# Designing a minibinder for an archaeal ArsR-type protein

The target is an HTH arsR-type domain-containing protein from Archaeoglobales.

Target sequence: MIICRKYFMEILLLLDESPMSFNELARVLKAYPDTLTRRLKEMKNAGLITDSRREGKLRYELTEKGRKAAKLVKDLRRILDELNEVIQE

Starting binder sequence: SKSLIEKLVEEAATEELAAEFRARGFSSDDAQMLSLLFFLFNNFNVDFPPEAVFEFFEEDDDDDDHHHHHRASLLYELFEKFEELIEVVLDD

All structures and binding effects described here are computed, and none has been measured.

## The hydrophobic face and its charged rim

Round 1 tests N43H+E77R, which is expected to reduce affinity. Binder His43 rests against target Met9, as asparagine did. Binder Glu77 formed a salt bridge with target Arg78, whereas Arg77 pairs with target Glu82. The charge reversal puts like charges near each other, a possible cost despite the new bridge. The starting design remains the parent sequence.

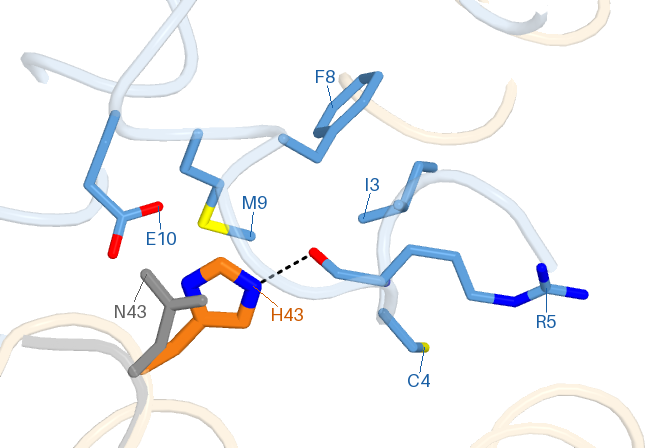
N43H beside target Cys4, Met9 and Glu10, with the old side chain gray, the new one orange and target residues blue. The close-ups each come from a single predicted structure, whose polar contacts are dashed; the text follows the consensus of the predictions, so the two can differ.

Round 2, L37K+E84Q, is predicted to bind far worse. Binder Leu37 lay against target Leu83, but lysine finds no lasting partner, while binder Gln84 keeps glutamate's contact with target Leu72. Placing a charge beside a hydrophobic surface is the likelier problem, although the pair was only tested together.

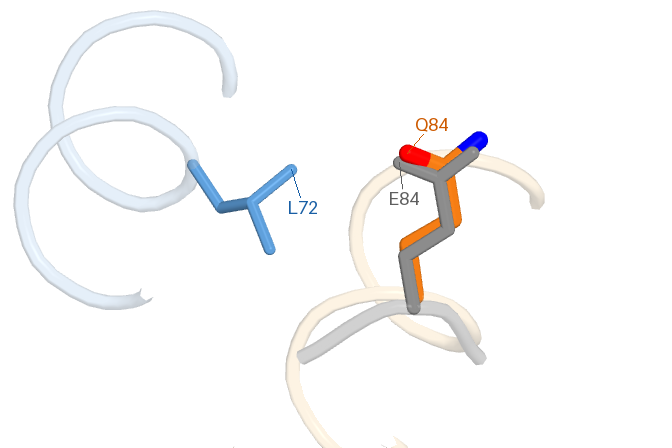
E84Q next to target Leu72.

In round 3, E11Y+F39V+V53F is expected to hurt. Binder Tyr11 loses the hydrogen bond that glutamate made to the backbone of target Met1. On the binder, Val39 still meets target Cys4 with a smaller side chain, and Phe53 gives up valine's faint contact with target Ile87. Binder Leu8 also leaves the target's N-terminus, suggesting that this end loosens.

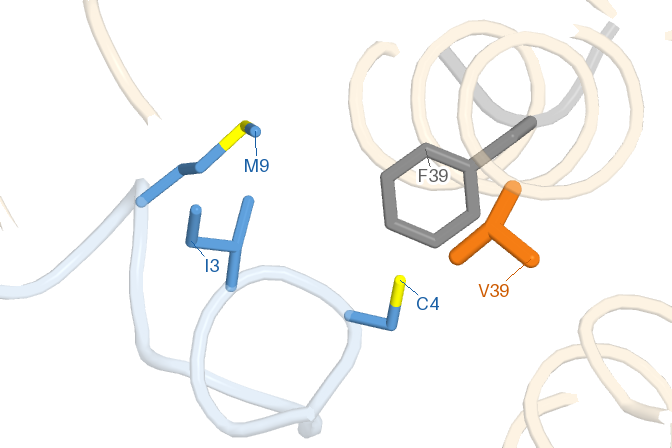
F39V among target Ile3, Cys4 and Met9.

Round 4 brings V53I+L85I+V89Y, and the design is much less likely to bind, by the model. No reliable complex emerges, so the new contacts cannot be read. In the parent sequence, Leu85 nestles among target Ile3, Ala69, Leu72 and Val73, with binder Val89 also against target Ile3. A differently branched isoleucine or a bulky tyrosine may not fit there.

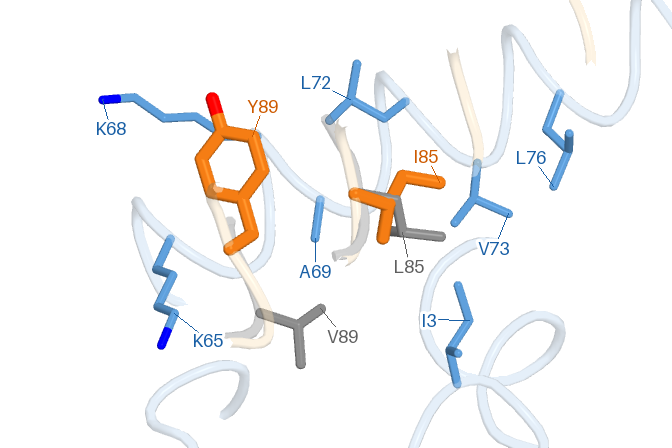
V89Y and L85I near target Ile3, Lys65, Ala69, Leu72 and Val73.

The calculation strongly disfavors L37R+F41G+K81L in round 5. Binder Arg37 no longer reaches target Leu83, and Gly41 lacks the ring that covered target Leu80. Binder Leu81 stays against target Asp75 and Leu76 but cannot make lysine's salt bridge to the aspartate. Both lost hydrophobic burial and lost charge pairing could contribute.

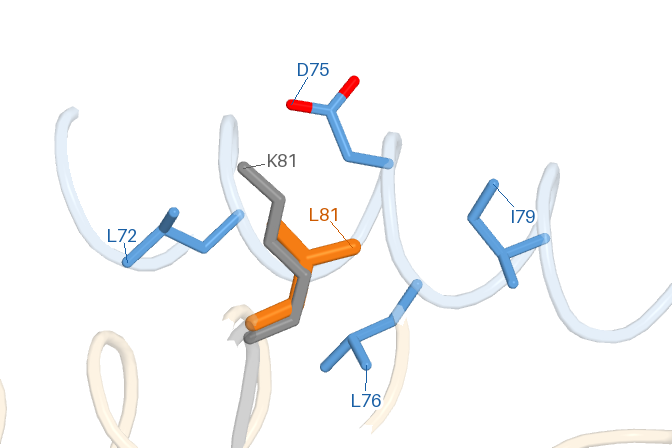
K81L beside target Asp75 and Leu76.

## Binder helix 3 and its neighbors

Round 6, F44H+L78M+I86L, leaves predicted binding about the same, although the binder shifts position. Its Phe44 lay among target Met9, Leu13, Arg77 and Leu80. His44 instead touches target Cys4, Phe8 and Met9 and hydrogen-bonds to Glu10 and the Ile3 backbone. Binder Met78 gains target Leu83, while Leu86 only grazes target Ile3. New polar bonds may offset lost burial, but the parent sequence stays.

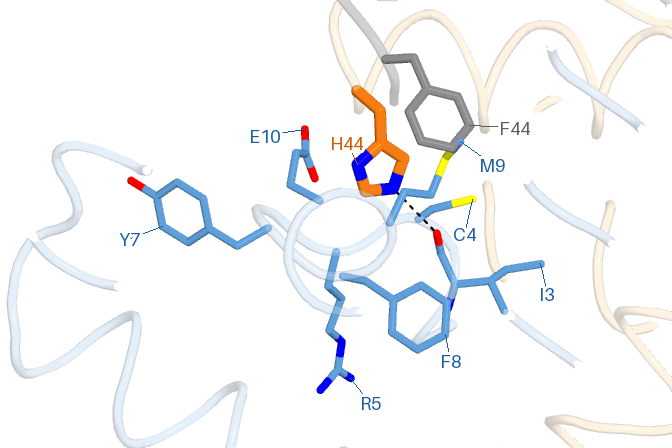
F44H near target Ile3, Cys4, Phe8, Met9 and Glu10, with the old binder overlaid on the new pose.

With L37F+F39L+E77I, round 7 is expected to reduce affinity sharply. Binder Phe37 contacts target Leu80 in place of Leu83, and Leu39 remains on target Cys4. Binder Ile77 loses the bridge to target Arg78 and hardly reaches target Ile79. As in round 1, that bridge may be missed, since both replacements for Glu77 remove its negative charge.

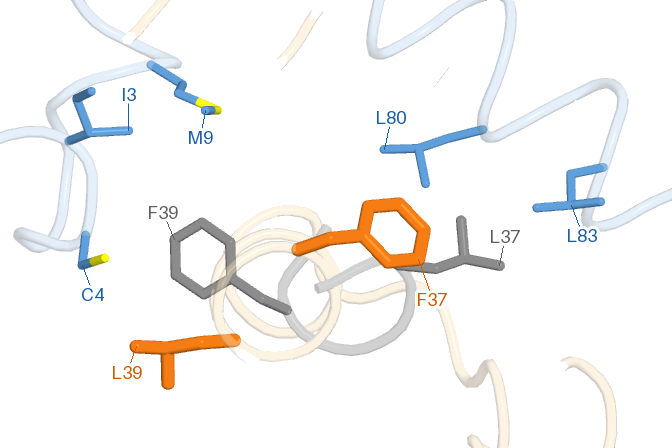
F39L and L37F with target Cys4, Leu80 and Leu83.

L40H+F56V, in round 8, is predicted to bind worse. Binder His40 keeps target Met9 and trades leucine's contact with target Leu76 for Cys4 and a hydrogen bond to the Ile3 backbone. Binder Phe56 spanned target Leu83, Val86 and Ile87, but valine holds none of them steadily. The new bond apparently cannot repay the uncovered hydrophobic surface.

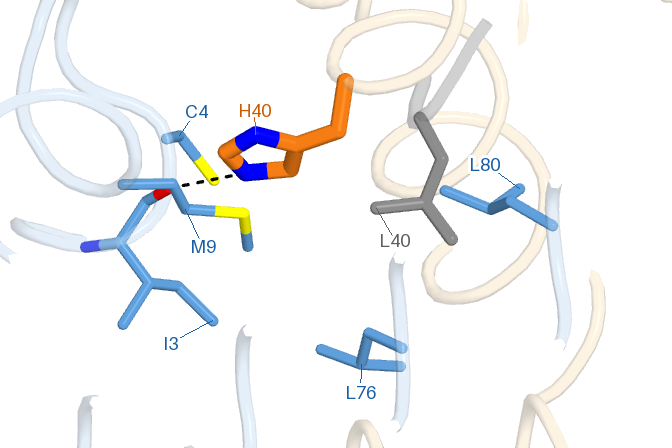
L40H among target Ile3, Cys4, Met9 and Leu76.

## The target's N-terminus and long helix

Round 9 introduces L4V+K7P+L78Y, which the calculation disfavors. Binder Tyr78 settles against target Leu76, which leucine only brushed. However, binder Val4 and Pro7 lose their predecessors' contacts with target Met1, and binder Leu8 disengages too. Proline lacks a backbone amide hydrogen and may disturb the binder's first helix.

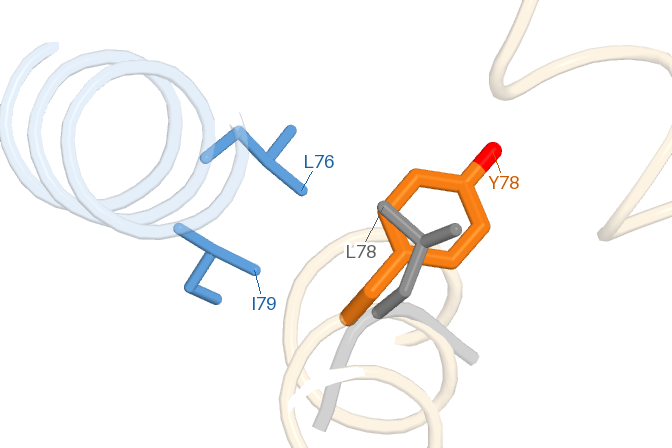
L78Y near target Leu76 and Ile79.

In round 10, F39Y+L78K+V88A is expected to hurt greatly, and the model cannot place the binder with confidence. The binder gains a hydroxyl where Phe39 met target Cys4, and a charge near target Leu76 and Ile79. It also loses part of the side chain that covered target Ala69 and Leu72. Any of these could be responsible.

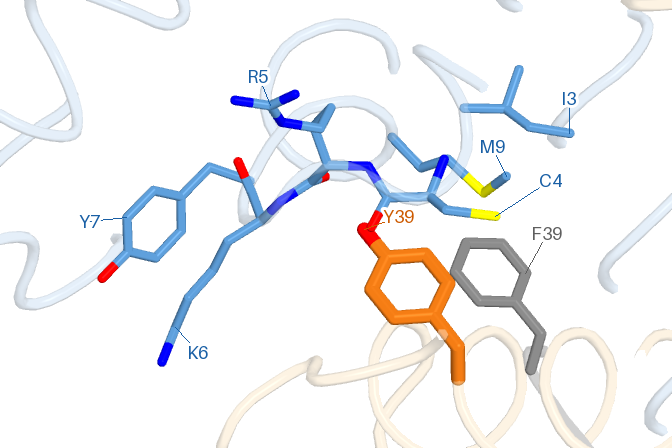
F39Y near target Ile3, Cys4 and Met9.

Round 11's L78I+I86M+V89M is less likely to bind, by the model. Binder Ile78 engages target Ile79, Leu80 and Leu83, and Met86 keeps target Met1 and Ile3. Binder Met89 extends to target Phe8 and Leu48 but loses valine's backbone hydrogen bond to target Lys65. The contacts do not clearly explain the decline, and broader contact need not mean better fit.

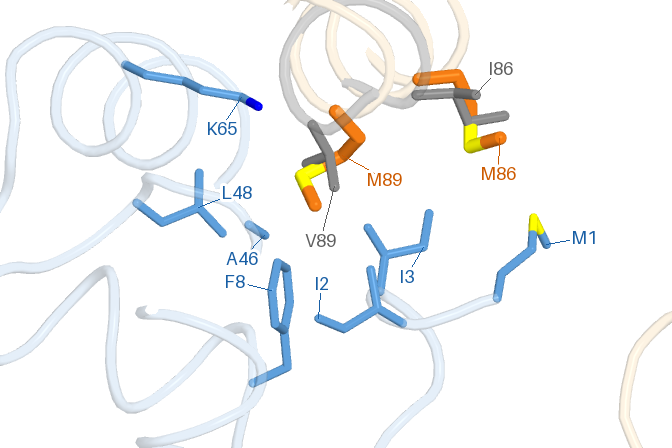
V89M and I86M with target Met1, Ile3, Phe8, Leu48 and Lys65.

Affinity is expected to fall with L4E+L40I+F48M in round 12. Binder Glu4 drops leucine's marginal contact with target Met1, and Ile40 exchanges target Met9 and Leu76 for Leu80. Binder Met48 keeps only target Ile87, where phenylalanine also reached Asn84 and Gln88. Coverage thins at both ends of the interface, with no single clear cause.

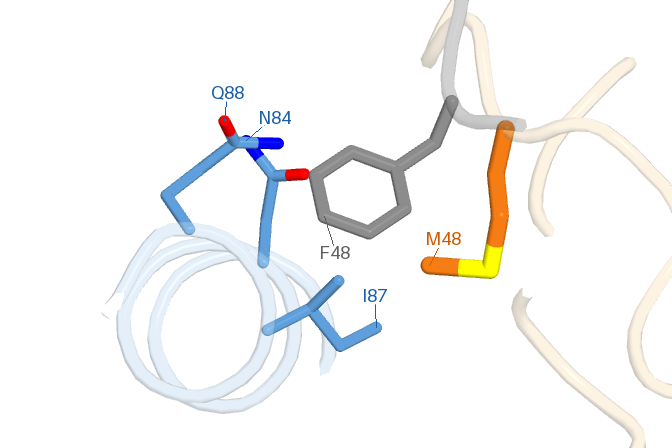
F48M beside target Asn84, Ile87 and Gln88.

Round 13 combines F41M+V46I+L78R and is predicted to bind much worse. Binder Met41 moves from target Leu80 to Leu83 and Asn84, while Ile46 reaches target Leu80 and Asn84. Binder Arg78 lies against target Ile79, and neighboring binder Glu77 loses its salt bridge. Together with round 10, this suggests that a positive charge at binder position 78 suits the hydrophobic surroundings poorly.

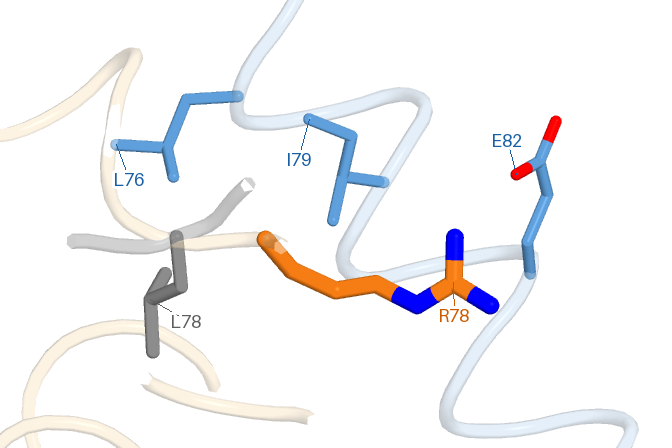
L78R near target Leu76, Ile79 and Glu82.

K81Y+V88E, in round 14, is heavily disfavored by the calculation. Binder Tyr81 spreads onto target Leu72 and Ile79 but, like leucine in round 5, forfeits the bridge to target Asp75. Binder Glu88 leaves target Leu72 and approaches target Lys65 and Lys68 without forming a salt bridge. The added contacts seem a poor exchange for those lost.

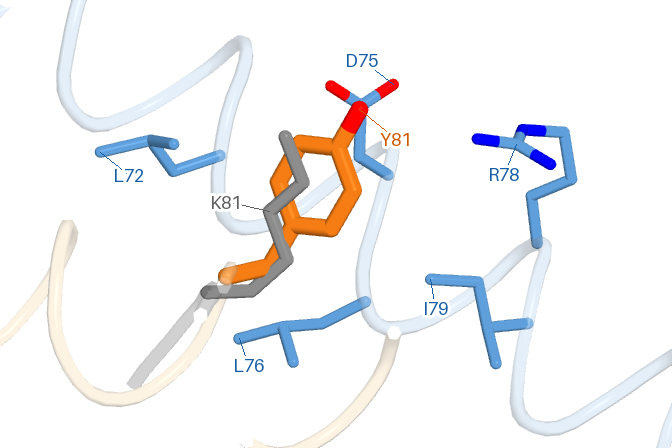
K81Y among target Leu72, Asp75, Leu76 and Ile79.

## The two ends of the interface

Round 15 makes L8F+V46I+F48V, which is expected to enhance affinity. Binder Phe8 keeps target Met1 and Cys4, though not Ile3. Binder Ile46 lies against target Leu80 and Asn84, where valine only skimmed Leu80, and the smaller Val48 touches the target's C-terminal end lightly.

Binder Leu40, Phe41 and Leu75 gain target Leu80, Ile87 and Leu83 respectively, while binder Leu37 leaves target Leu83. The benefit may come from repacking along the target's long helix. V46I also appeared in round 13, so it is no guarantee of improvement. This design becomes the parent sequence.

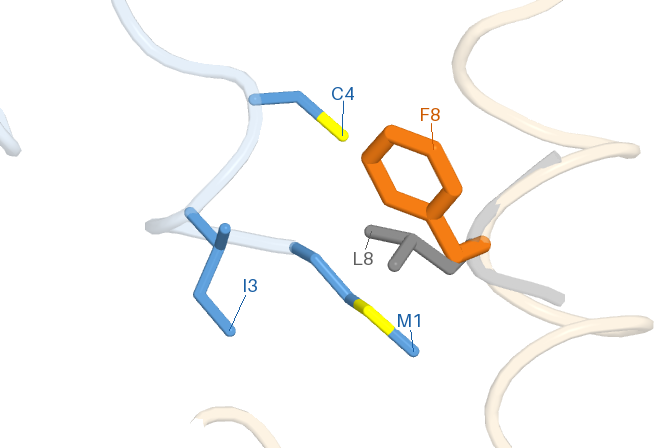
L8F with target Met1, Ile3 and Cys4.

In round 16, E11D+L40Q+F56Y is expected to hurt. The shorter binder Asp11 loses the hydrogen bond to target Met1, and Gln40 keeps target Leu80 but drops Met9. Binder Tyr56 holds target Val86 and Ile87 but not Leu83. As in round 8, greater polarity at binder position 40 and less cover for target Leu83 are plausible costs.

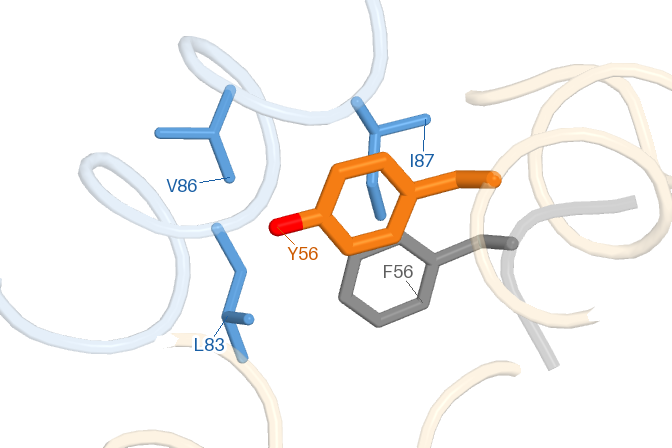
F56Y beside target Leu83, Val86 and Ile87.

Round 17, F8M+E11Q+A12I, is predicted to bind about as well as the parent sequence, which is retained. Binder Met8 regains target Ile3, and Ile12 firms up alanine's faint contact with target Cys4. Binder Gln11 preserves the hydrogen bond to the target Met1 backbone, so that bond does not appear to need a charge.

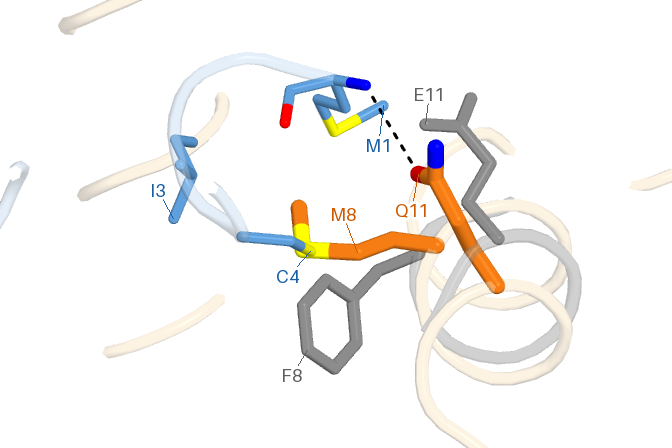
F8M and E11Q near target Met1, Ile3 and Cys4.

In round 18, H70R+V88T is expected to help. Binder His70 scarcely reached target Val86, whereas Arg70 lies against it and forms a salt bridge with target Glu82. Binder Thr88 keeps target Ala69 and exchanges Leu72 for Lys68, a more polar neighbor that may suit its hydroxyl. Binder Glu11 loses its hydrogen bond, so the gain does not depend on it. The new bridge is an appealing explanation, but neither mutation was tested alone. Both are kept.

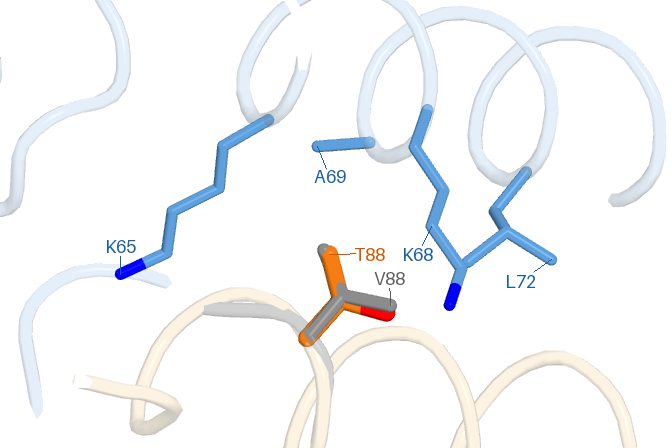
V88T among target Lys65, Lys68, Ala69 and Leu72.

## The complete interface

The best design carries L8F+V46I+F48V+H70R+V88T. It is predicted to bind far better than the starting binder, with a confidently modelled interface.

Final binder sequence: SKSLIEKFVEEAATEELAAEFRARGFSSDDAQMLSLLFFLFNNFNIDVPPEAVFEFFEEDDDDDDHHHHRRASLLYELFEKFEELIETVLDD

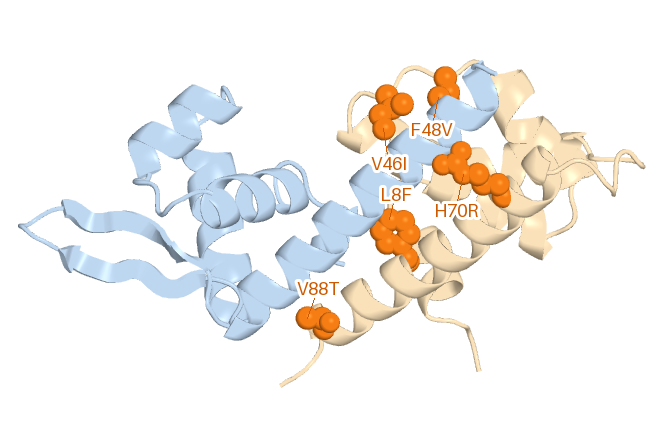
The whole final complex, with the target pale blue, the binder pale orange and side chains that differ from the start as orange spheres.

The predictions favor hydrophobic cover along the target's long helix, from Ala69 to Ile87. Binder Leu40, Phe41, Phe44 and Ile46 gather around target Leu80, Phe56 covers target Leu83 and Ile87, and Leu85 sits among target Ile3, Ala69, Leu72 and Val73. The target's N-terminus accepts a large nonpolar residue, phenylalanine or methionine, at binder position 8.

At the rim, the calculations favor complementary charges: binder Arg70 with target Glu82, binder Glu77 with target Arg78, and binder Lys81 with target Asp75. Compact side chains appear to suit binder positions 48, 88 and 89, the last also bonding through its backbone to target Lys65.

Because every mutation came with others, these preferences are inferences. The predictions argue against positive charges at binder positions 37 and 78, polar residues at 40, shrinking the rings at 41 and 56, and trading a rim salt bridge for extra hydrophobic bulk.